Designing a minibinder against a DUF2442 protein

The target was a DUF2442 domain-containing protein from Gemmatimonadota.

Target sequence: MSVIIPAILHVTDARIVSAYRLWLRFNDGAEGVADLSHDLDAPVFEPPKDPAHFAAGQLDPMLHTVVWPCGADFAPEFLRSRITTASA

Starting binder sequence: MMKFDPNRPYTMGQARLLVEEYGENGILSPRKVRRIMEVLEEEALKNPSGPVSEPFKKAMERALQ

This is the structural model for those sequences.
Amino acid sequence: MSVIIPAILHVTDARIVSAYRLWLRFNDGAEGVADLSHDLDAPVFEPPKDPAHFAAGQLDPMLHTVVWPCGADFAPEFLRSRITTASA
Amino acid sequence: MMKFDPNRPYTMGQARLLVEEYGENGILSPRKVRRIMEVLEEEALKNPSGPVSEPFKKAMERALQ
């Protein structure tokens, strides 16, 4: 009987699909589209409410998640909870 | 290497990077890294953008004792 400690979740690929929507792939093999339109309420997310700023979000290879030019980011676990193409 | 500062307002990505670096450098054991990541995951569901809150900071302080 063994216990496997899961690897830390990383975003491995990210693309802007449309305003406030990202396609994401994770190091656990999951992928899907996250709709973040309702997740931009915090003050740090004021600039990404502008679709042009949101579209400038990129995968940061050091943080292993999506980061916007203003400095805002999301945890990979949160993004993983938001992808919808894998829902039953 | 980034040093943990309990007074700094880390974003979720920054906090995770700190914990990963501490694990890679042997400062935190793999199990401690996992437990702190669970705390961050719970916080991310409540406050996706950060800054991280007291539960993360206390978990780090306890792990570094």

Every structure and every effect on binding described here came from a computer prediction, and none was measured.

The first design made the replacement E20→D in the binder's first helix, and it came out behind the starting sequence in the prediction. The glutamate had rested against the target's I8 and H10 and formed a hydrogen bond to H10. With aspartate, the model could not place the binder reliably. Aspartate keeps the charge but is one carbon shorter, so reach probably mattered here. The starting sequence remained the parent, the best design so far and the one on which the next was built.

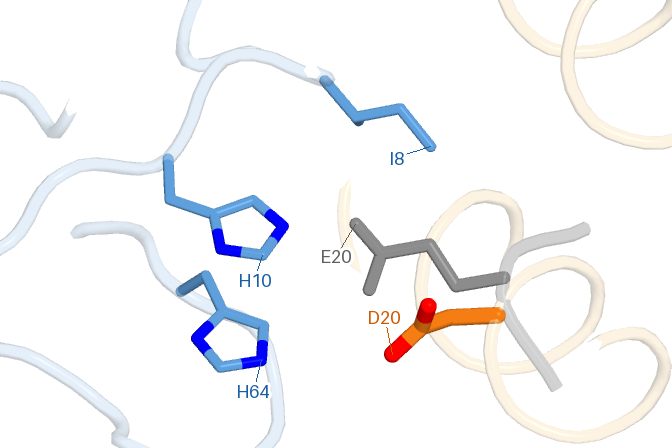
E20→D near target I8, H10 and H64, with the old side chain gray, the new one orange and target residues blue. Here and below, any dashes link polar atoms that lie close in one sampled model; the text counts only contacts that most of the models share.

With A44→K, in the binder's second helix, predicted affinity fell. The alanine had only grazed the target's A75 and F78, and the lysine version had no dependable bound arrangement. A residue that makes little contact may still have little room, and a long, charged side chain may have been hard to fit beside these nonpolar neighbors. The alanine stayed.

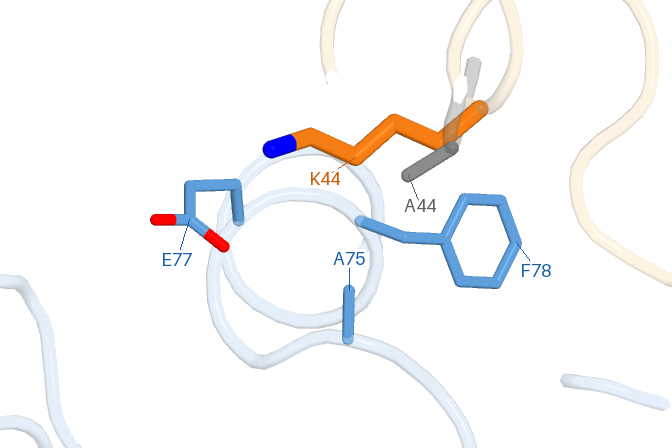
A44→K beside target A75, E77 and F78.

One turn back along that helix, E41→H ranked lower than the parent and was dropped. The binder's glutamate had lain against the target's E77. You might expect that removing one of two neighboring acids would help, but the histidine design could not be positioned with confidence, and the old contact did not explain why.

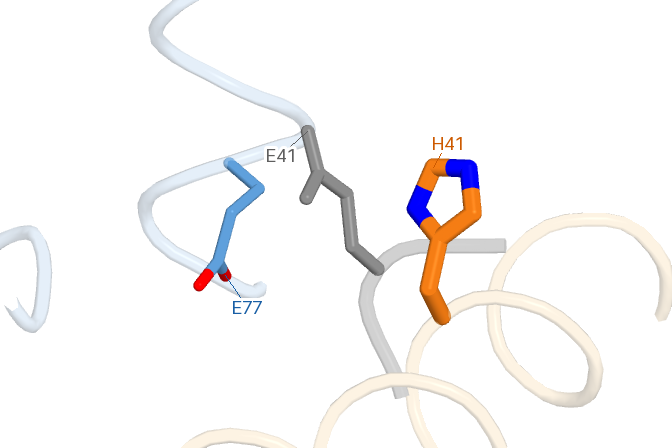
E41→H next to target E77.

Next came M12→N in the first helix, and the calculation favored it strongly. Methionine had simply leaned on the target's A75. Asparagine touched both F74 and A75 and hydrogen-bonded to the target's D73 through its backbone and its side chain. Elsewhere, binder V33 met target P6, while binder R16 lost a hydrogen bond to the backbone of target L9. A short amide is well suited to donating a hydrogen bond to a carboxylate, which plausibly explained the gain. This design became the parent.

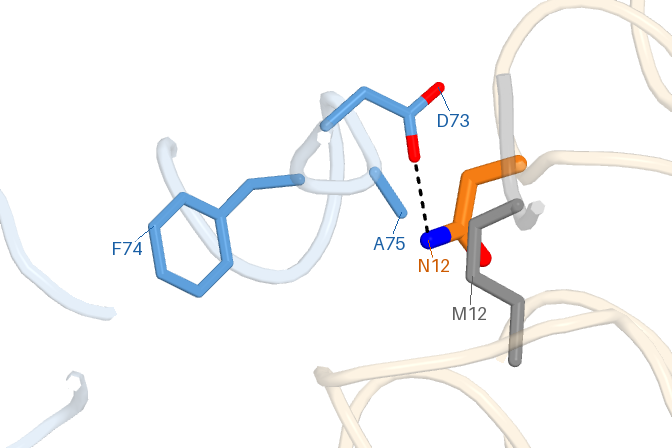
M12→N with target D73, F74 and A75.

On that background, A44→V in the second helix came out far behind in the prediction. Where alanine had brushed the target's A75 and F78, valine left the model without a convincing complex. Valine is uncharged, so charge could not account for both this result and the lysine one. Limited space was the simpler reading, and valine's weaker preference for helices may have added to the cost. The parent stood.

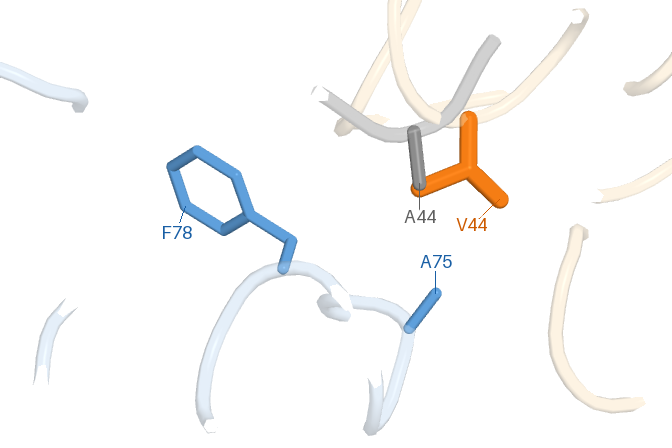
A44→V beside target A75 and F78.

The replacement I36→V, also in the second helix, left predicted affinity about where it had been. Neither side chain made a consistent contact with the target, so trimming a methyl group here apparently changed little that the interface depended on. It was not carried forward.

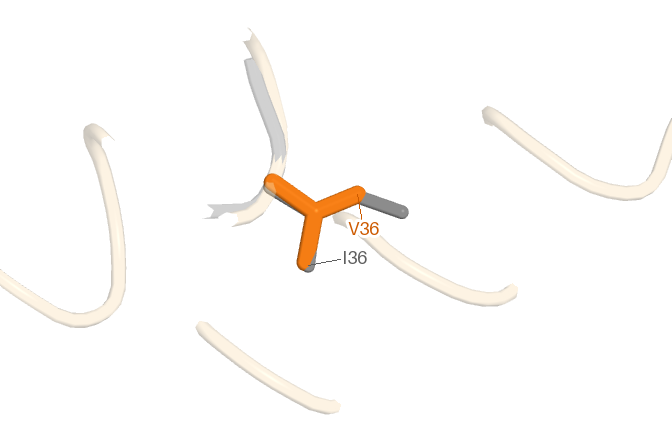
I36→V, with no target residue near enough to be drawn.

The pair P30→K + E41→K, both in the second helix, ranked about level with the parent and was not kept. Proline had sat against the target's I4 and I5, whereas K30 found no steady partner, and binder V33 lost touch with target P6. At position 41, lysine still lay against target E77, without the like-charge pairing of the glutamate. Relief of that repulsion may have offset the lost contacts, or both changes may have mattered little.

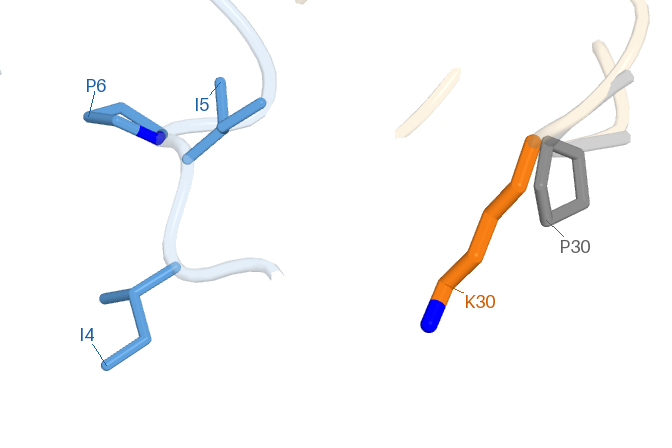
P30→K near target I4, I5 and P6.

E20→L + P48→I changed the first helix and the loop after the second, and made the design far less likely to bind, by the model. In the parent, E20 had touched target I8 and hydrogen-bonded to H10, while P48 had nestled against target F74 and F78. No trustworthy pose emerged for the variant. Leucine cannot form that hydrogen bond, and isoleucine lacks the ring by which proline restrains a loop, so either could have been responsible. Both were discarded.

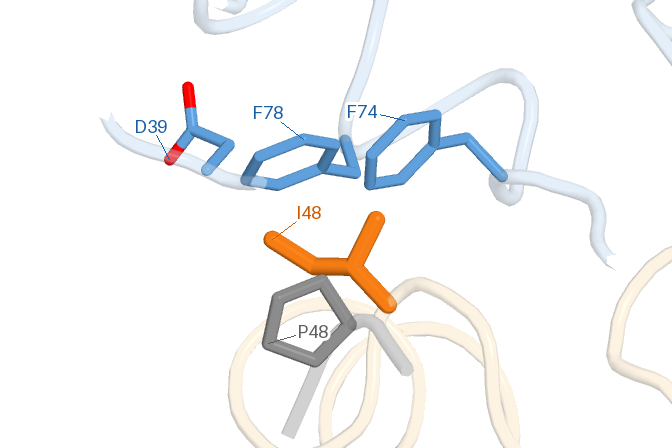
P48→I laid onto the parent's pose, with target D39, F74 and F78.

Predicted affinity fell sharply with P30→F + P48→V, and the parent was retained. The helix proline had contacted the target's I4 and I5, and the loop proline its F74 and F78. With both replaced, the binder's placement became uncertain. The new residues were hydrophobic, which suggested that a greasy side chain was not enough at one or both sites, although their effects could not be separated.

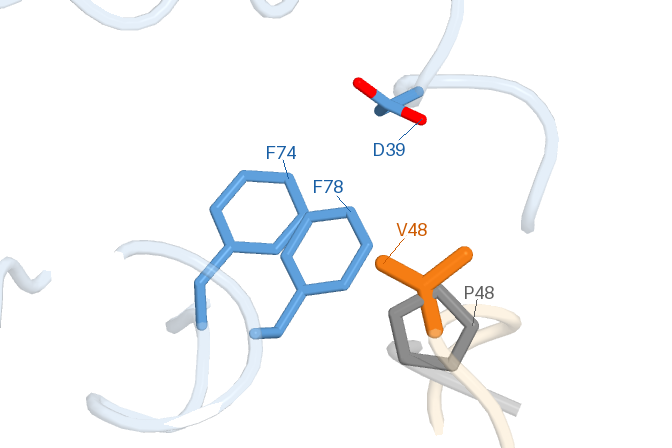
P48→V with target D39, F74 and F78.

The calculation strongly disfavored P30→A + A44→E, a pair within the second helix. The parent's contacts, from P30 to target I4 and I5 and faintly from A44 to target A75 and F78, gave way to a complex too uncertain to read. Another larger residue at position 44 fitted the idea of a tight space, but the loss of proline could also have contributed. Neither replacement was kept.

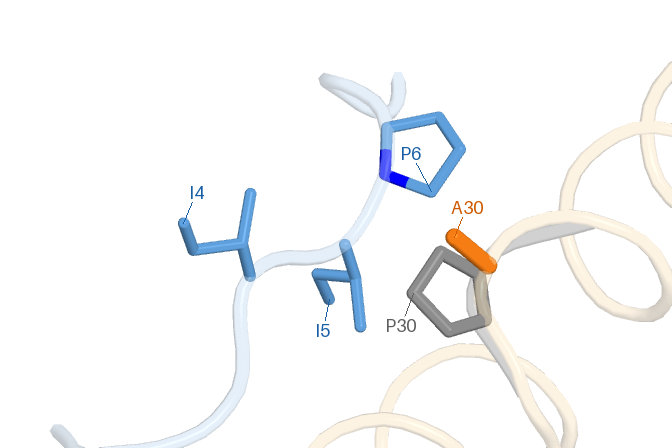
P30→A laid onto the parent's pose, with target I4, I5 and P6.

Back in the first helix, E24→Y came out roughly even in the prediction. Glutamate had skimmed the target's V3 and I5, and tyrosine settled more fully against I5. That added nonpolar contact brought no clear benefit, perhaps because this end of the target chain lay at the margin of the site. The parent kept its glutamate.

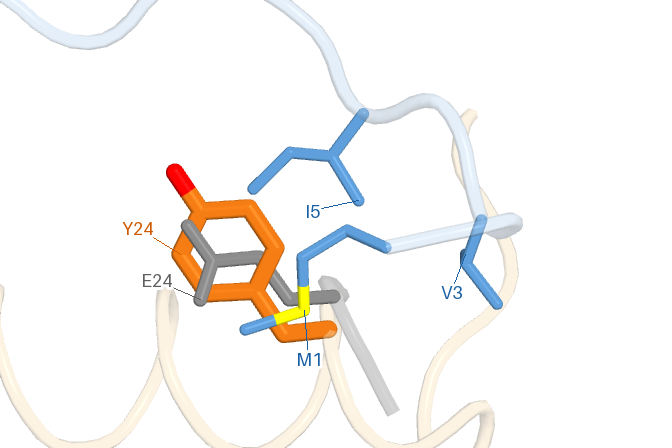
E24→Y near target M1, V3 and I5.

Its neighbor in the helix was changed next, and G23→M ranked higher than the parent. Glycine had made only glancing contact with target V3 and I5. Methionine reached target A7, and binder V19 came against target I8, although binder T11 lost its hydrogen bond to target D73 and binder V33 its contact with target P6. The gain may have come from new nonpolar contact, from a steadier helix once the flexible glycine was gone, or from both. This became the parent, carrying N12 and M23.

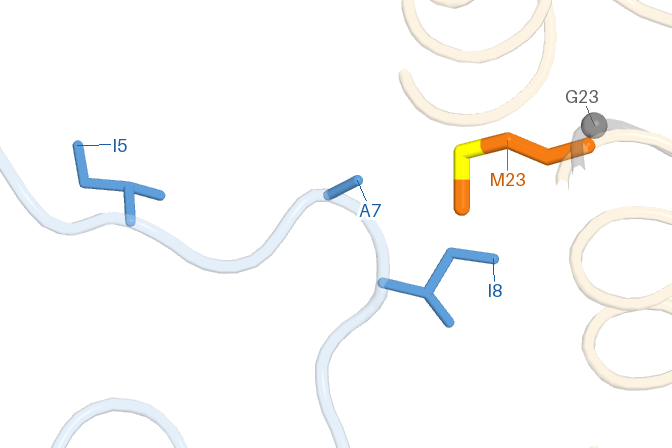
G23→M with target I5, A7 and I8.

With N12→Y + R16→K, both in the first helix, the design ranked far lower. Tyrosine kept the backbone hydrogen bond to target D73 and the contact with A75, but lost asparagine's side-chain bond to D73 and its contact with F74. Lysine preserved arginine's salt bridge to target E77 and its contact with P76, trading contact with I8 for a hydrogen bond to the L9 backbone.

Elsewhere, binder V19 and M23 parted from target I8 and A7, while binder T11 regained its bond to D73 and binder E41 no longer held its charge close to E77. The missing amide was a reasonable suspect, but lysine was never tested alone. The pair was dropped.

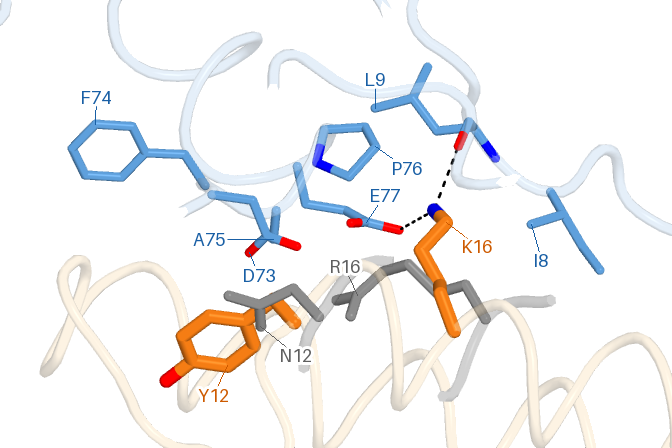
N12→Y + R16→K among target I8, L9, D73, F74, A75, P76 and E77.

The single replacement N12→E sent predicted affinity steeply down. Asparagine's hydrogen bonds to target D73 and contacts with F74 and A75 had no readable counterpart, because the model could not settle on a binding mode. Glutamate is longer, cannot normally donate a side-chain hydrogen bond, and would bring a negative charge toward D73. The site seemed to prefer a compact donor, and asparagine stayed.

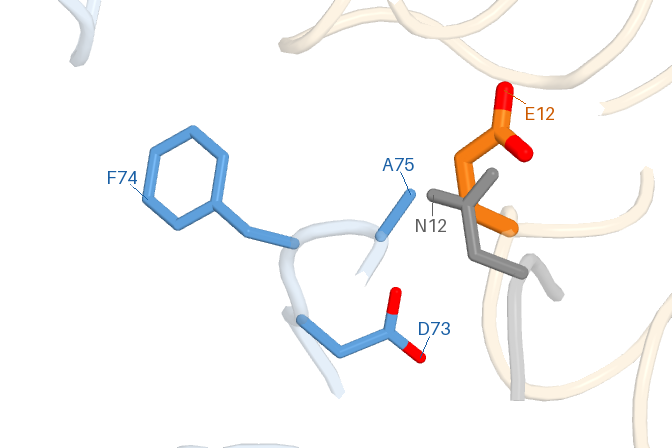
N12→E with target D73, F74 and A75.

In the loop after the second helix, P48→Y + P51→F made the design more likely to bind, by the model. P48 had contacted target F74 and F78 and shared a backbone hydrogen bond with A75, whereas tyrosine only brushed target A42. P51 had had no stable partner, and phenylalanine just reached target V44. Binder T11 recovered its bond to target D73, while binder V19 and S49 lost contact with target I8 and F45, respectively. These contacts did not readily explain the improvement. Both replacements passed into the new parent.

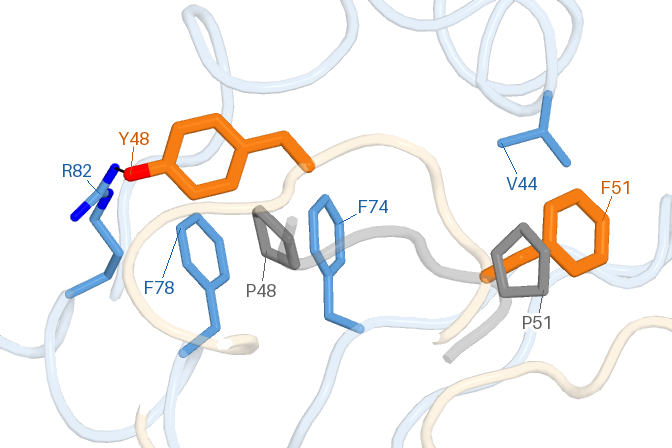
P48→Y + P51→F near target V44, F74, F78 and R82.

Then Y48→P returned the loop's proline while keeping F51, and it came out ahead in the prediction. Tyrosine's slight touch on target A42 was exchanged for proline's fit against F74 and F78, a familiar pairing of a proline ring with aromatic side chains. The replacement was kept. This design differed only by P51→F from the parent of the earlier loop pair, so phenylalanine earned credit of its own, though its faint contact left the reason unclear.

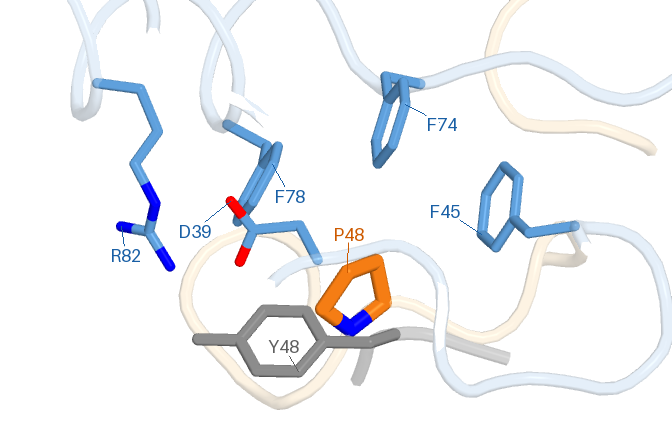
Y48→P with target D39, F45, F74, F78 and R82.

That design was the best overall. It carried M12→N + G23→M + P51→F and ranked far higher than the starting sequence.

Final binder sequence: MMKFDPNRPYTNGQARLLVEEYMENGILSPRKVRRIMEVLEEEALKNPSGFVSEPFKKAMERALQ

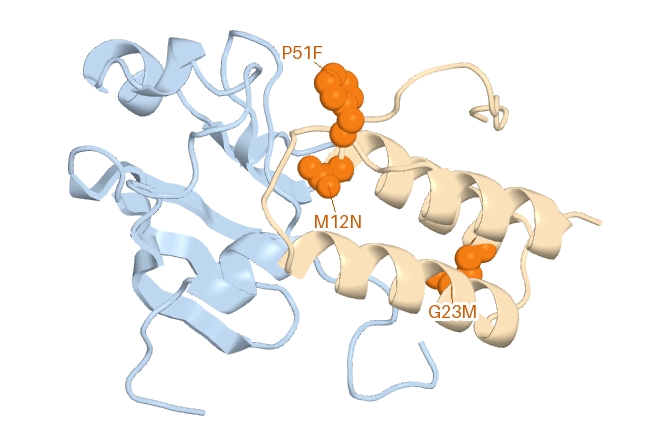
The final complex, with the target pale blue, the binder pale orange and side chains that differ from the start as orange spheres.

So what did this target want from a binder? The predictions favored hydrogen bonds to target D73 from binder T11, N12 and the backbone of G13, with a short, neutral amide at position 12. Along the first helix, the favored design had R16 pairing its positive charge with target E77, nonpolar L17 against target M62 and L63, a glutamate at 20 long enough to reach target H10, and methionine at 23 against target A7. Farther on, binder M37 covered target I8, proline at 48 suited target F74 and F78, and phenylalanine was preferred to proline at 51.

The predictions argued against enlarging the binder's A44, shortening E20, or placing glutamate at 12 or histidine at 41. They also disfavored tyrosine at 12 and branched side chains at 48, though these were seen only alongside other replacements. Extra contact at position 24 made little difference, and the largest predicted gain came from matching a small hydrogen-bond donor to the target's D73.